Client: The target is a DUF5611 domain-containing protein: MERFDVRRGLIKEVEGTGGLGALAKEFFDHVEDSSDKSFEASHGVMTSIEARYENGAMIVDVTNVPPDFENPEAMKSAMEDRKRWTAFLDRATGYNSKQRGDKAKEGAKKASKAKSAISAAKHFMEMSESITEDKREQAESLIREIEELLEDNDNTKAKGRAEKLNKLFN

The starting minibinder is: QRPITAADRVMEVRLSKIIPALTLQRLDHPSKKVMRDLRRAVRQYAEVVEPEKKRKALEVLGILDEFAQ

The two are predicted to dock like this:
């Protein structure tokens, strides 16, 4: 599962011009269960595409198969499928490939910081003899929330919650 | 069943390292490392296979080079 930031106002524009499902039909051979906000599809090496707009982002779940690396025609087709996916993302998110890559790098840094905060808090709670039960419960609640946000790839919120966790023991 | 060749070993290493990376990697941003490793695996395969397979492998390598631009 991946989460892509969407340029402000683009979701309403896409919904007003036929919806995300209609946009997907411009790019993919087999589009099903389409609506203004979601679709399911397949195309070439992308055997399953599930996408939806949610909370100002686009959430995607793509299953793909590797091409036959000994077959030039299969390799060319697979590379063309990847270009088609990139073109769809440009249209559906309003950001280009470099911008999405930069956002992914920042997201990975935020996820790493959130994971480090969880590890530090667990270690501190294991080593300290003076932590109140109230603070322990607050820390455990924050850890669960952060882990859920990381599972959803909402790394910005996960980092924000991790900052609260860090402050709990300062 | 035919014996395992050097080409079979190159393909096995390529599959064990490349397929998971391709299936887990974002389609939008091919990793420079993954593309480099794939190109190296195809080149190594081309060095140990019979002429017909070598010709196809070099054609695949050319396609991968075009994609990297």
């Amino acid at each position: 599962m991946e989460r892509f930031d969407v340029r402000r106002g683009l979701i309403k524009e896409v919904e007003g011009t036929g919806g995300l499902g209609a946009l997907a039909k411009e790019f993919f051979d087999h589009v099903e269960d389409s609506s203004d906000k979601s679709f399911e599809a397949s195309h070439g090496v992308m055997t399953s595409i599930e996408a939806r707009y949610e909370n100002g982002a686009m959430i995607v779940d793509v299953t793909n198969v590797p091409p036959d690396f000994e077959n030039p025609e299969a390799m060319k087709s697979a590379m063309e499928d990847r270009k088609r996916w990139t073109a769809f993302l440009d249209r559906a998110t309003g950001y280009n490939s470099k911008q999405r890559g930069d956002k992914a790098k920042e997201g990975a840094k935020k996820a790493s910081k959130a994971k480090s905060a969880i590890s530090a808090a667990k270690h501190f709670m294991e080593m300290s003899e003076s932590i109140t039960e109230d603070k322990r419960e607050q820390a455990e609640s924050l850890i669960r929330e952060i882990e859920e946000l990381l599972e959803d790839n909402d790394n910005t919120k996960a980092k924000g919650r991790a900052e609260k966790l860090n402050k709990l023991f300062n | 069943q035919r014996p395992i060749t050097a080409a079979d070993r190159v393909m096995e290493v390529r599959l064990s390292k490349i397929i998971p990376a391709l299936t887990l990697q974002r389609l939008d941003h091919p990793s420079k490392k993954v593309m480099r490793d794939l190109r190296r695996a195809v080149r190594q395969y081309a060095e140990v296979v019979e002429p017909e397979k070598k010709r196809k492998a070099l054609e695949v390598l050319g396609i991968l080079d075009e994609f990297a631009q």

Consultant: All structures and outcomes here come from computational prediction and may not reflect real binding.

Client: True or false: the binder's E59F variant is predicted to bind less tightly than the starting design.

Consultant: True, far less tightly. E59, in the binder's third helix, rests against the target's P72. With phenylalanine there, no reliable complex emerges. A bulky ring may suit this spot beside polar target residues poorly. The starting design remains the running best.

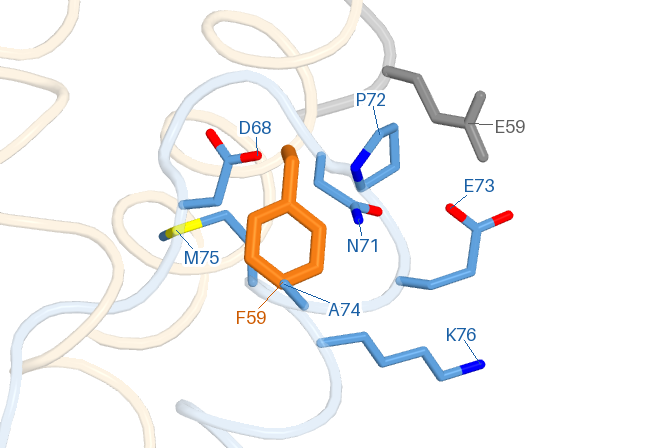
E59F overlaid on the earlier pose near the target's P72 and E73, with the old side chain gray, the new one orange and target residues blue. In every panel, a dashed line is a polar contact in that particular model; only those that persist from model to model count as bonds in the text.

Client: Is predicted binding preserved with P30G?

Consultant: Preserved and greatly improved, so this becomes the running best. The binder's loop residue P30 only grazes the target's R82, and glycine makes no lasting contact. But the binder repositions: its S16 and P20 reach the target's F69, and its T23 reaches P67, while its L27 loses a backbone hydrogen bond to R82. Glycine's flexibility plausibly lets the first helix settle differently.

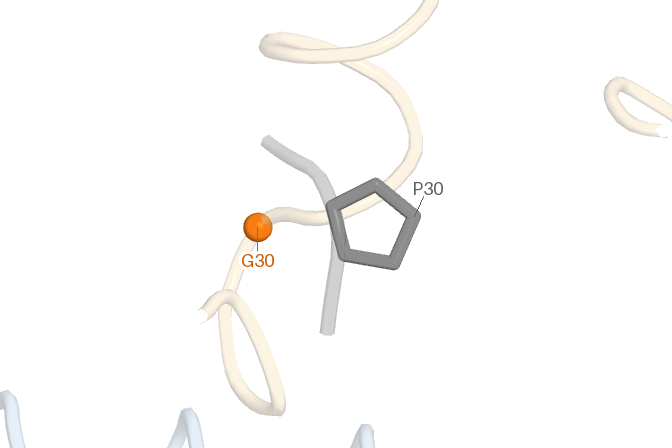
P30G, with the old binder overlaid on the new pose and no target residue close enough to show.

Client: Describe the change in predicted affinity from P20R/H29Y.

Consultant: It falls. In the binder's first helix, P20 touches the target's F69, and H29 touches its G101 and A104. Neither replacement keeps a stable contact, and the binder slides, its T23 leaving the target's P67. The two changes cannot be judged separately here.

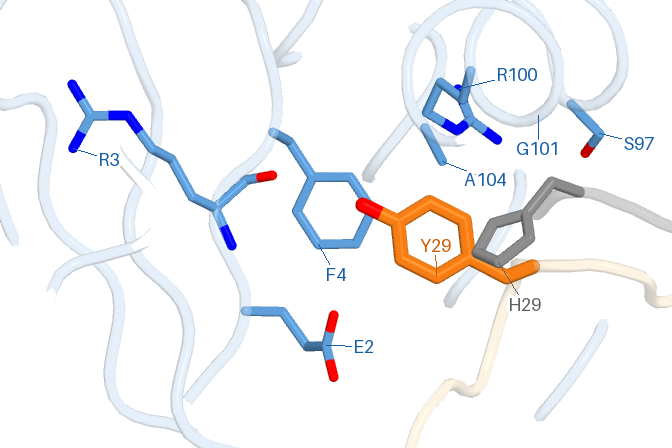
H29Y near the target's S97, G101 and A104.

Client: True or false: P20A/L22V is predicted to bind less tightly than the running best.

Consultant: True. The binder's A20 merely brushes the target's P66, where proline lay against F69. Position 22 makes no consistent contact either way. Losing the ring contact may matter, as may the binder's E12 approaching the similarly charged target E70.

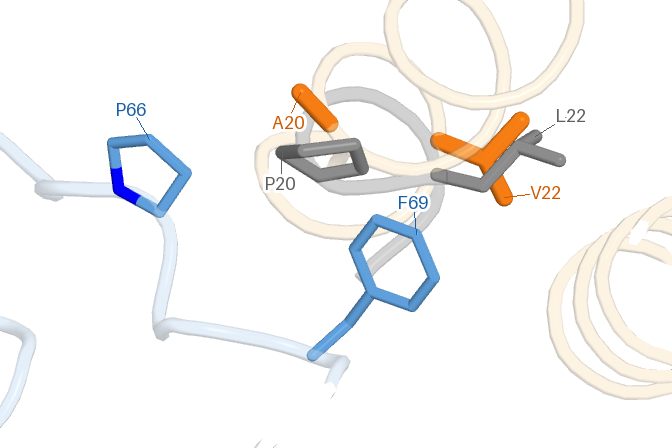
P20A/L22V with the target's P66 and F69.

Client: Does predicted binding survive Y45I/I63V?

Consultant: No, it drops sharply, leaving no dependable binding arrangement. Y45, in the binder's second helix, lies against the target's F69 and E70 and hydrogen-bonds to E70. I63, in the third, meets the target's P72 and K76. Both replacements are smaller and may fall short of those partners, though either could be responsible.

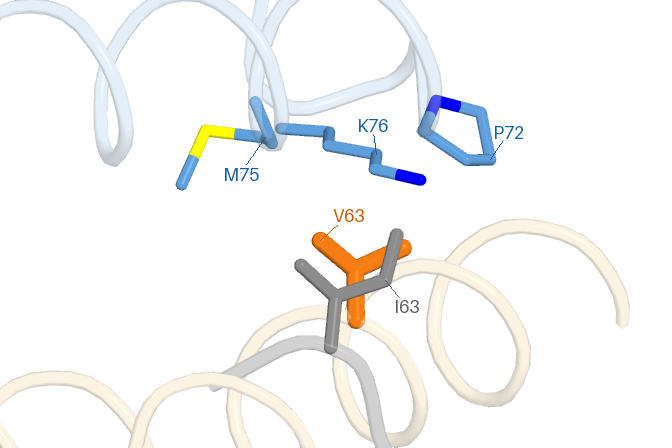
I63V beside the target's P72, M75 and K76.

Client: What happens to predicted affinity with Y45W?

Consultant: It falls. Tryptophan still contacts the target's F69 and E70, but the hydrogen bond to E70 disappears, as does the contact between the binder's K53 and E70. The larger double ring may fit awkwardly here.

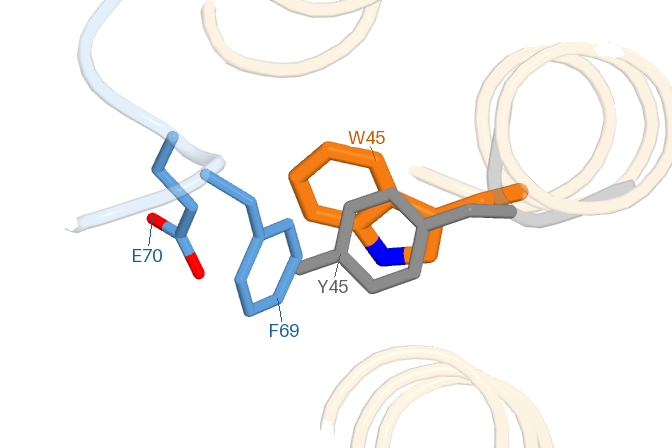
Y45W beside the target's F69 and E70.

Client: True or false: L24Q weakens predicted binding.

Consultant: True. L24, in the binder's first helix, nestles against the target's N64, V65, P66 and P67. Glutamine only skims N64, and the binder moves, pulling its S16 and P20 off the target's F69. A polar amide seems a poor substitute for leucine on this largely nonpolar stretch.

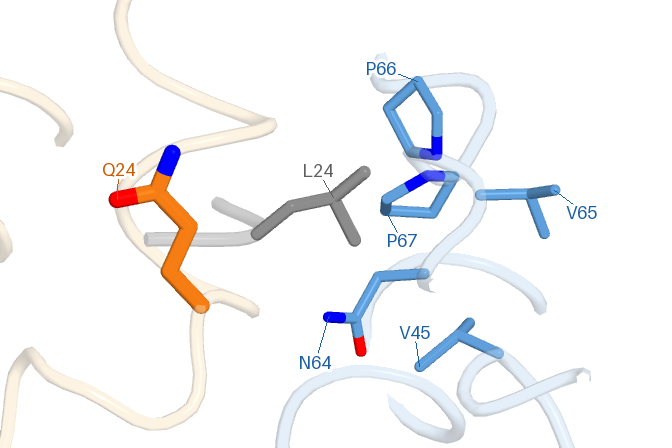
L24Q near the target's N64, V65, P66 and P67.

Client: Is predicted binding preserved with L22P/L64F?

Consultant: No, it is greatly reduced, and no convincing complex forms. The binder's L22 has no regular target partner, but proline could distort the first helix. Its L64, in the third helix, touches the target's M79, where phenylalanine could crowd the fit. Either might account for the loss.

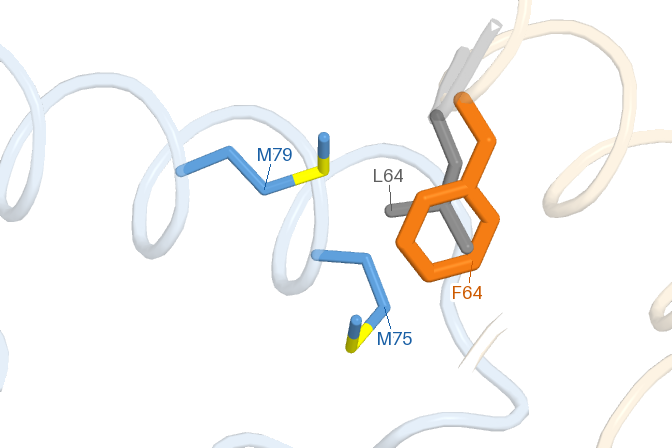
L64F beside the target's M75 and M79.

Client: How does predicted affinity respond to R26D/Y45E?

Consultant: It falls steeply, with no trustworthy placement of the binder. Its R26, in the first helix, lies against the target's W85, and aspartate has much less reach. At binder position 45, glutamate removes the ring and would put negative charge near the target's E70. Both are plausible costs.

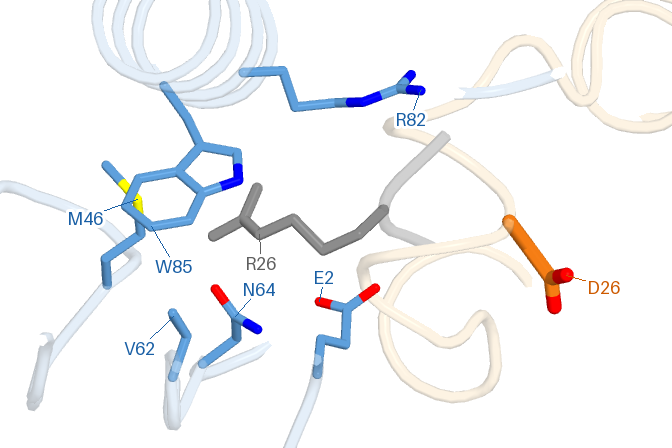
R26D overlaid on the earlier pose, near the target's R82 and W85.

Client: True or false: G62E is predicted to bind less tightly than the running best.

Consultant: False; predicted binding is roughly equal. Position 62, in the binder's third helix, has no persistent target contact with either residue, which probably explains the tolerance. The running best keeps glycine.

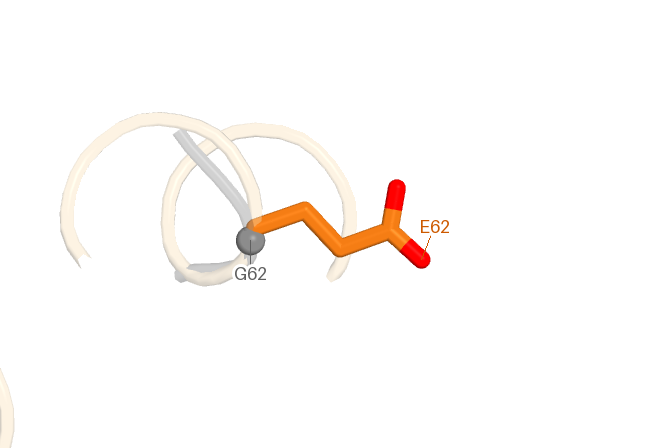
G62E, with no target residue close enough to show.

Client: Does predicted binding hold up with L27Y?

Consultant: No, it is reduced. L27, in the binder's first helix, lightly touches the target's R82, and tyrosine finds no stable partner. The binder rearranges: its L15 meets the target's F69 while its S16 and P20 leave it. The larger side chain may disturb how the helix sits.

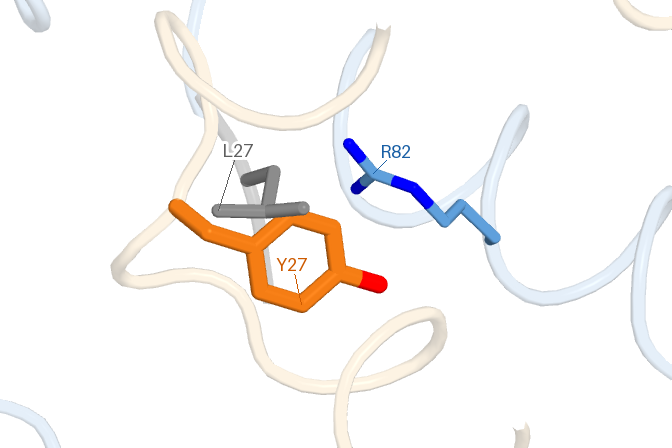
L27Y near the target's R82.

Client: Describe the effect of Y45F on predicted affinity.

Consultant: It holds steady, and the running best stays. Phenylalanine keeps the contacts with the target's F69 and E70 without the hydrogen bond. That suggests the six-membered ring matters more than the hydroxyl, and that tryptophan's earlier cost comes from its shape or size.

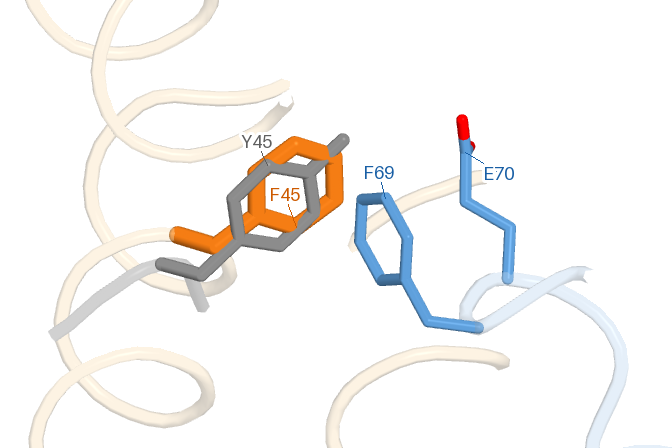
Y45F beside the target's F69 and E70.

Client: True or false: F67W lowers predicted affinity.

Consultant: True, and by a lot. F67, in the binder's third helix, lies along the target's K76, M79 and E80. Tryptophan keeps M79 but moves toward R82 and K83, while the binder's S16 and P20 lose F69 and its T23 loses P67. Extra bulk here appears to upset contacts well beyond its own.

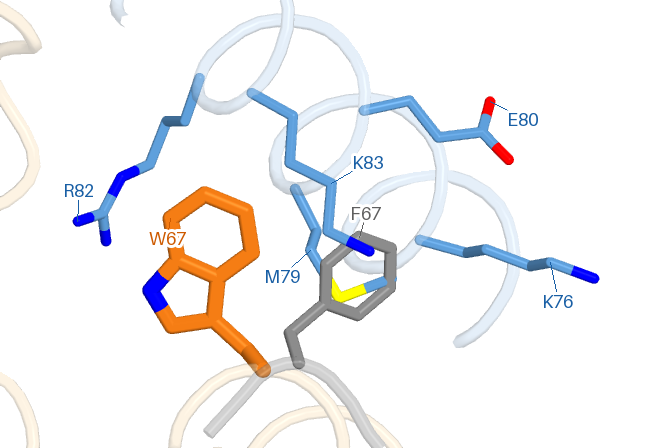
F67W among the target's K76, M79, E80, R82 and K83.

Client: Is predicted binding preserved with P20R/R26Y?

Consultant: Preserved and greatly improved; both changes enter the running best. The binder's R20 keeps proline's contact with the target's F69. Position 26 leaves the target's W85 and, as tyrosine, lies against M79 and R82, where a ring can suit both methionine and arginine. The binder resettles, bringing its L27 onto the target's V45 and N64, although its M35 loses M79. P20R also appears in an earlier, weaker pair, so its value may depend on context; neither change is tested alone.

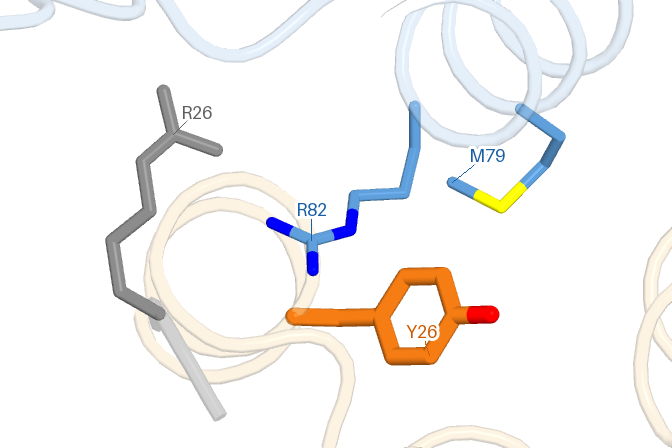
R26Y beside the target's M79 and R82, with the old binder overlaid on the new pose.

Client: What does V13G/T23V do to predicted affinity?

Consultant: It stays about level, and neither change is kept. Both lie in the binder's first helix, where position 13 makes no sustained target contact. Valine at 23 resembles threonine in shape and touches the same target residues, P67 and M75, so the hydroxyl looks dispensable.

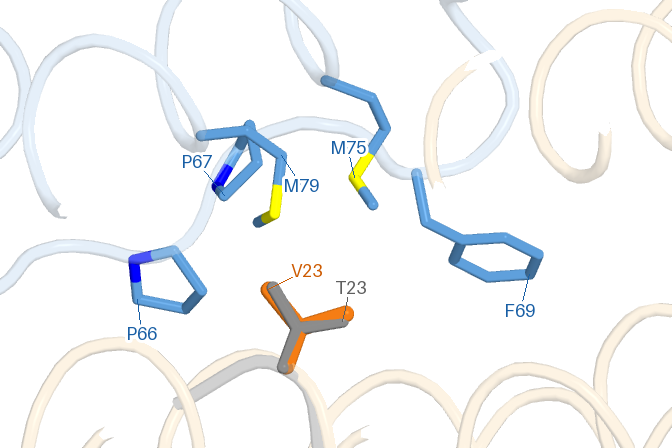
T23V near the target's P67 and M75.

Client: True or false: S16A/Y45F is predicted to bind less tightly than the running best.

Consultant: False; the prediction is about equal, and the running best stands. The binder's A16 still touches the target's F69, and its F45 still meets F69 and E70. The hydrogen bond to E70 goes, but the binder's K53 forms a salt bridge with E70 and its E12 moves away from that like charge, perhaps compensating.

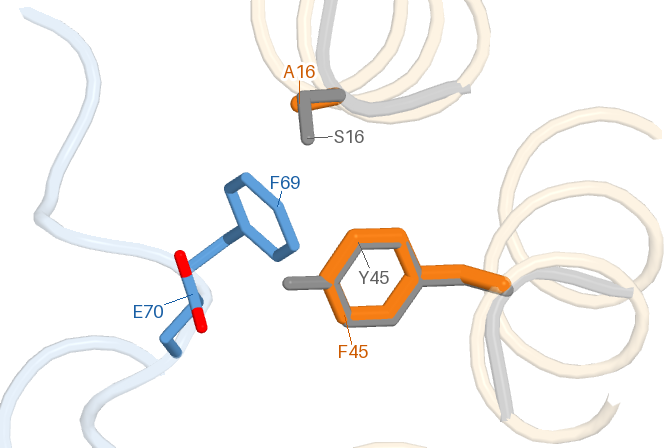
S16A/Y45F beside the target's F69 and E70.

Client: Is predicted binding maintained with G30D/V60F?

Consultant: No, it is reduced, even though the binder's D30 forms a salt bridge with the target's R82, which glycine hardly reaches. In the third helix, F60 keeps valine's contact with the target's M75 but trades P72 for F69. Lost loop flexibility or added bulk could outweigh the new charge pair.

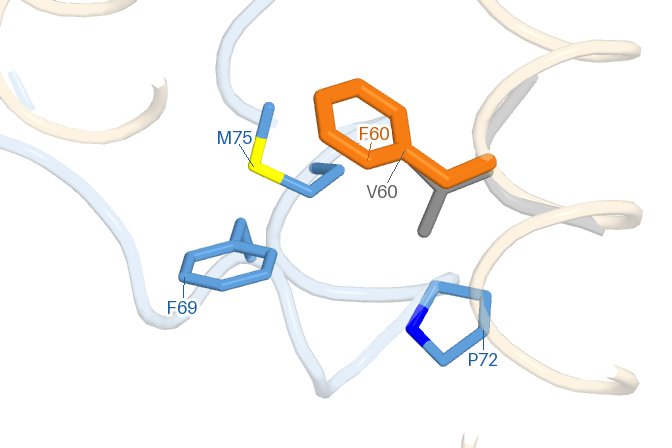
V60F among the target's F69, P72 and M75.

Client: Describe the change in predicted affinity from G30I.

Consultant: It falls sharply. Isoleucine presses against the target's R82, but the binder is displaced: its S16 and R20 leave F69, and its T23 leaves M75, despite new backbone hydrogen bonds elsewhere. Together with the proline and aspartate results, this suggests the loop needs glycine's small size or backbone freedom.

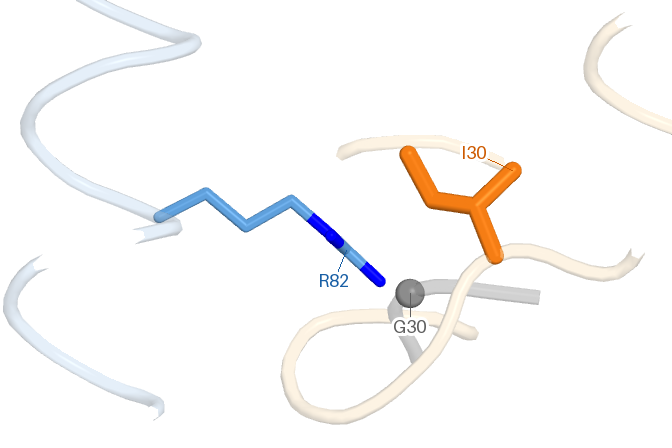
G30I beside the target's R82.

Client: True or false: R20M/L27A weakens predicted binding.

Consultant: True. The binder's M20 still touches the target's F69. Its A27 retains the N64 contact and a backbone hydrogen bond to R82, but loses leucine's contacts with the target's V45 and A78. That lost nonpolar packing is a likely cost, though methionine may contribute.

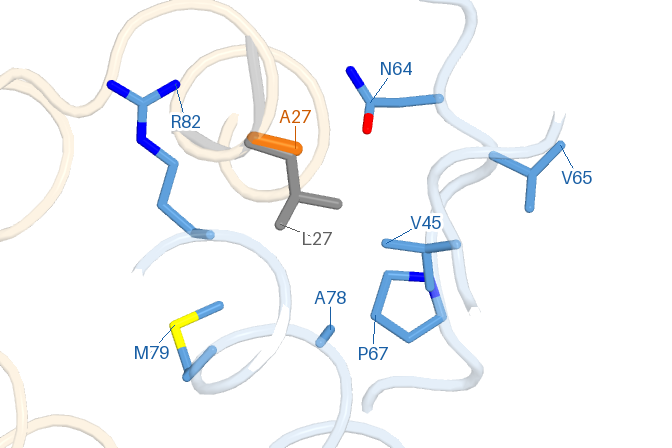
L27A near the target's V45, N64, A78 and R82.

Client: Which design comes out best overall?

Consultant: The one carrying P20R/R26Y/P30G, predicted to bind far better than the start, with a confidently modelled interface. Its sequence is: QRPITAADRVMEVRLSKIIRALTLQYLDHGSKKVMRDLRRAVRQYAEVVEPEKKRKALEVLGILDEFAQ

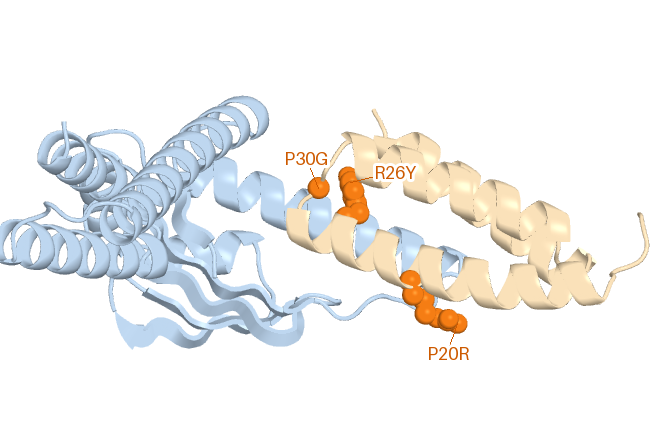
The final complex, with the target pale blue, the binder pale orange and side chains that differ from the start as orange spheres.

Client: What does this target want from a binder?

Consultant: The predictions favor close, largely nonpolar packing over the target's P66, P67 and F69 loop and its neighboring helix, especially P72, M75 and M79.

In the binder's first helix, they favor a small residue at 16, with I19 and R20, around the target's F69; threonine or valine at 23 against P67 and M75; and leucines at 24 and 27, reaching P66 and V45 respectively. Y26, favored together with R20, covers the target's M79 and R82, while the binder's D28 hydrogen-bonds to N64. The following loop does best with glycine at 30.

Binder position 45 suits tyrosine or phenylalanine against the target's F69 and E70. In the third helix, the predictions favor keeping E59, V60 and I63 around the target's P72, and L64 and F67 on M79, though 60, 63 and 64 are changed only in pairs. Binder positions 13 and 62 appear tolerant.

The predictions disfavor larger aromatic residues at 27, 59 and 67, tryptophan at 45, polar glutamine at 24, and a bulky or rigid residue at 30. An added contact or salt bridge is no guarantee of better predicted binding when the rest of the fit changes with it.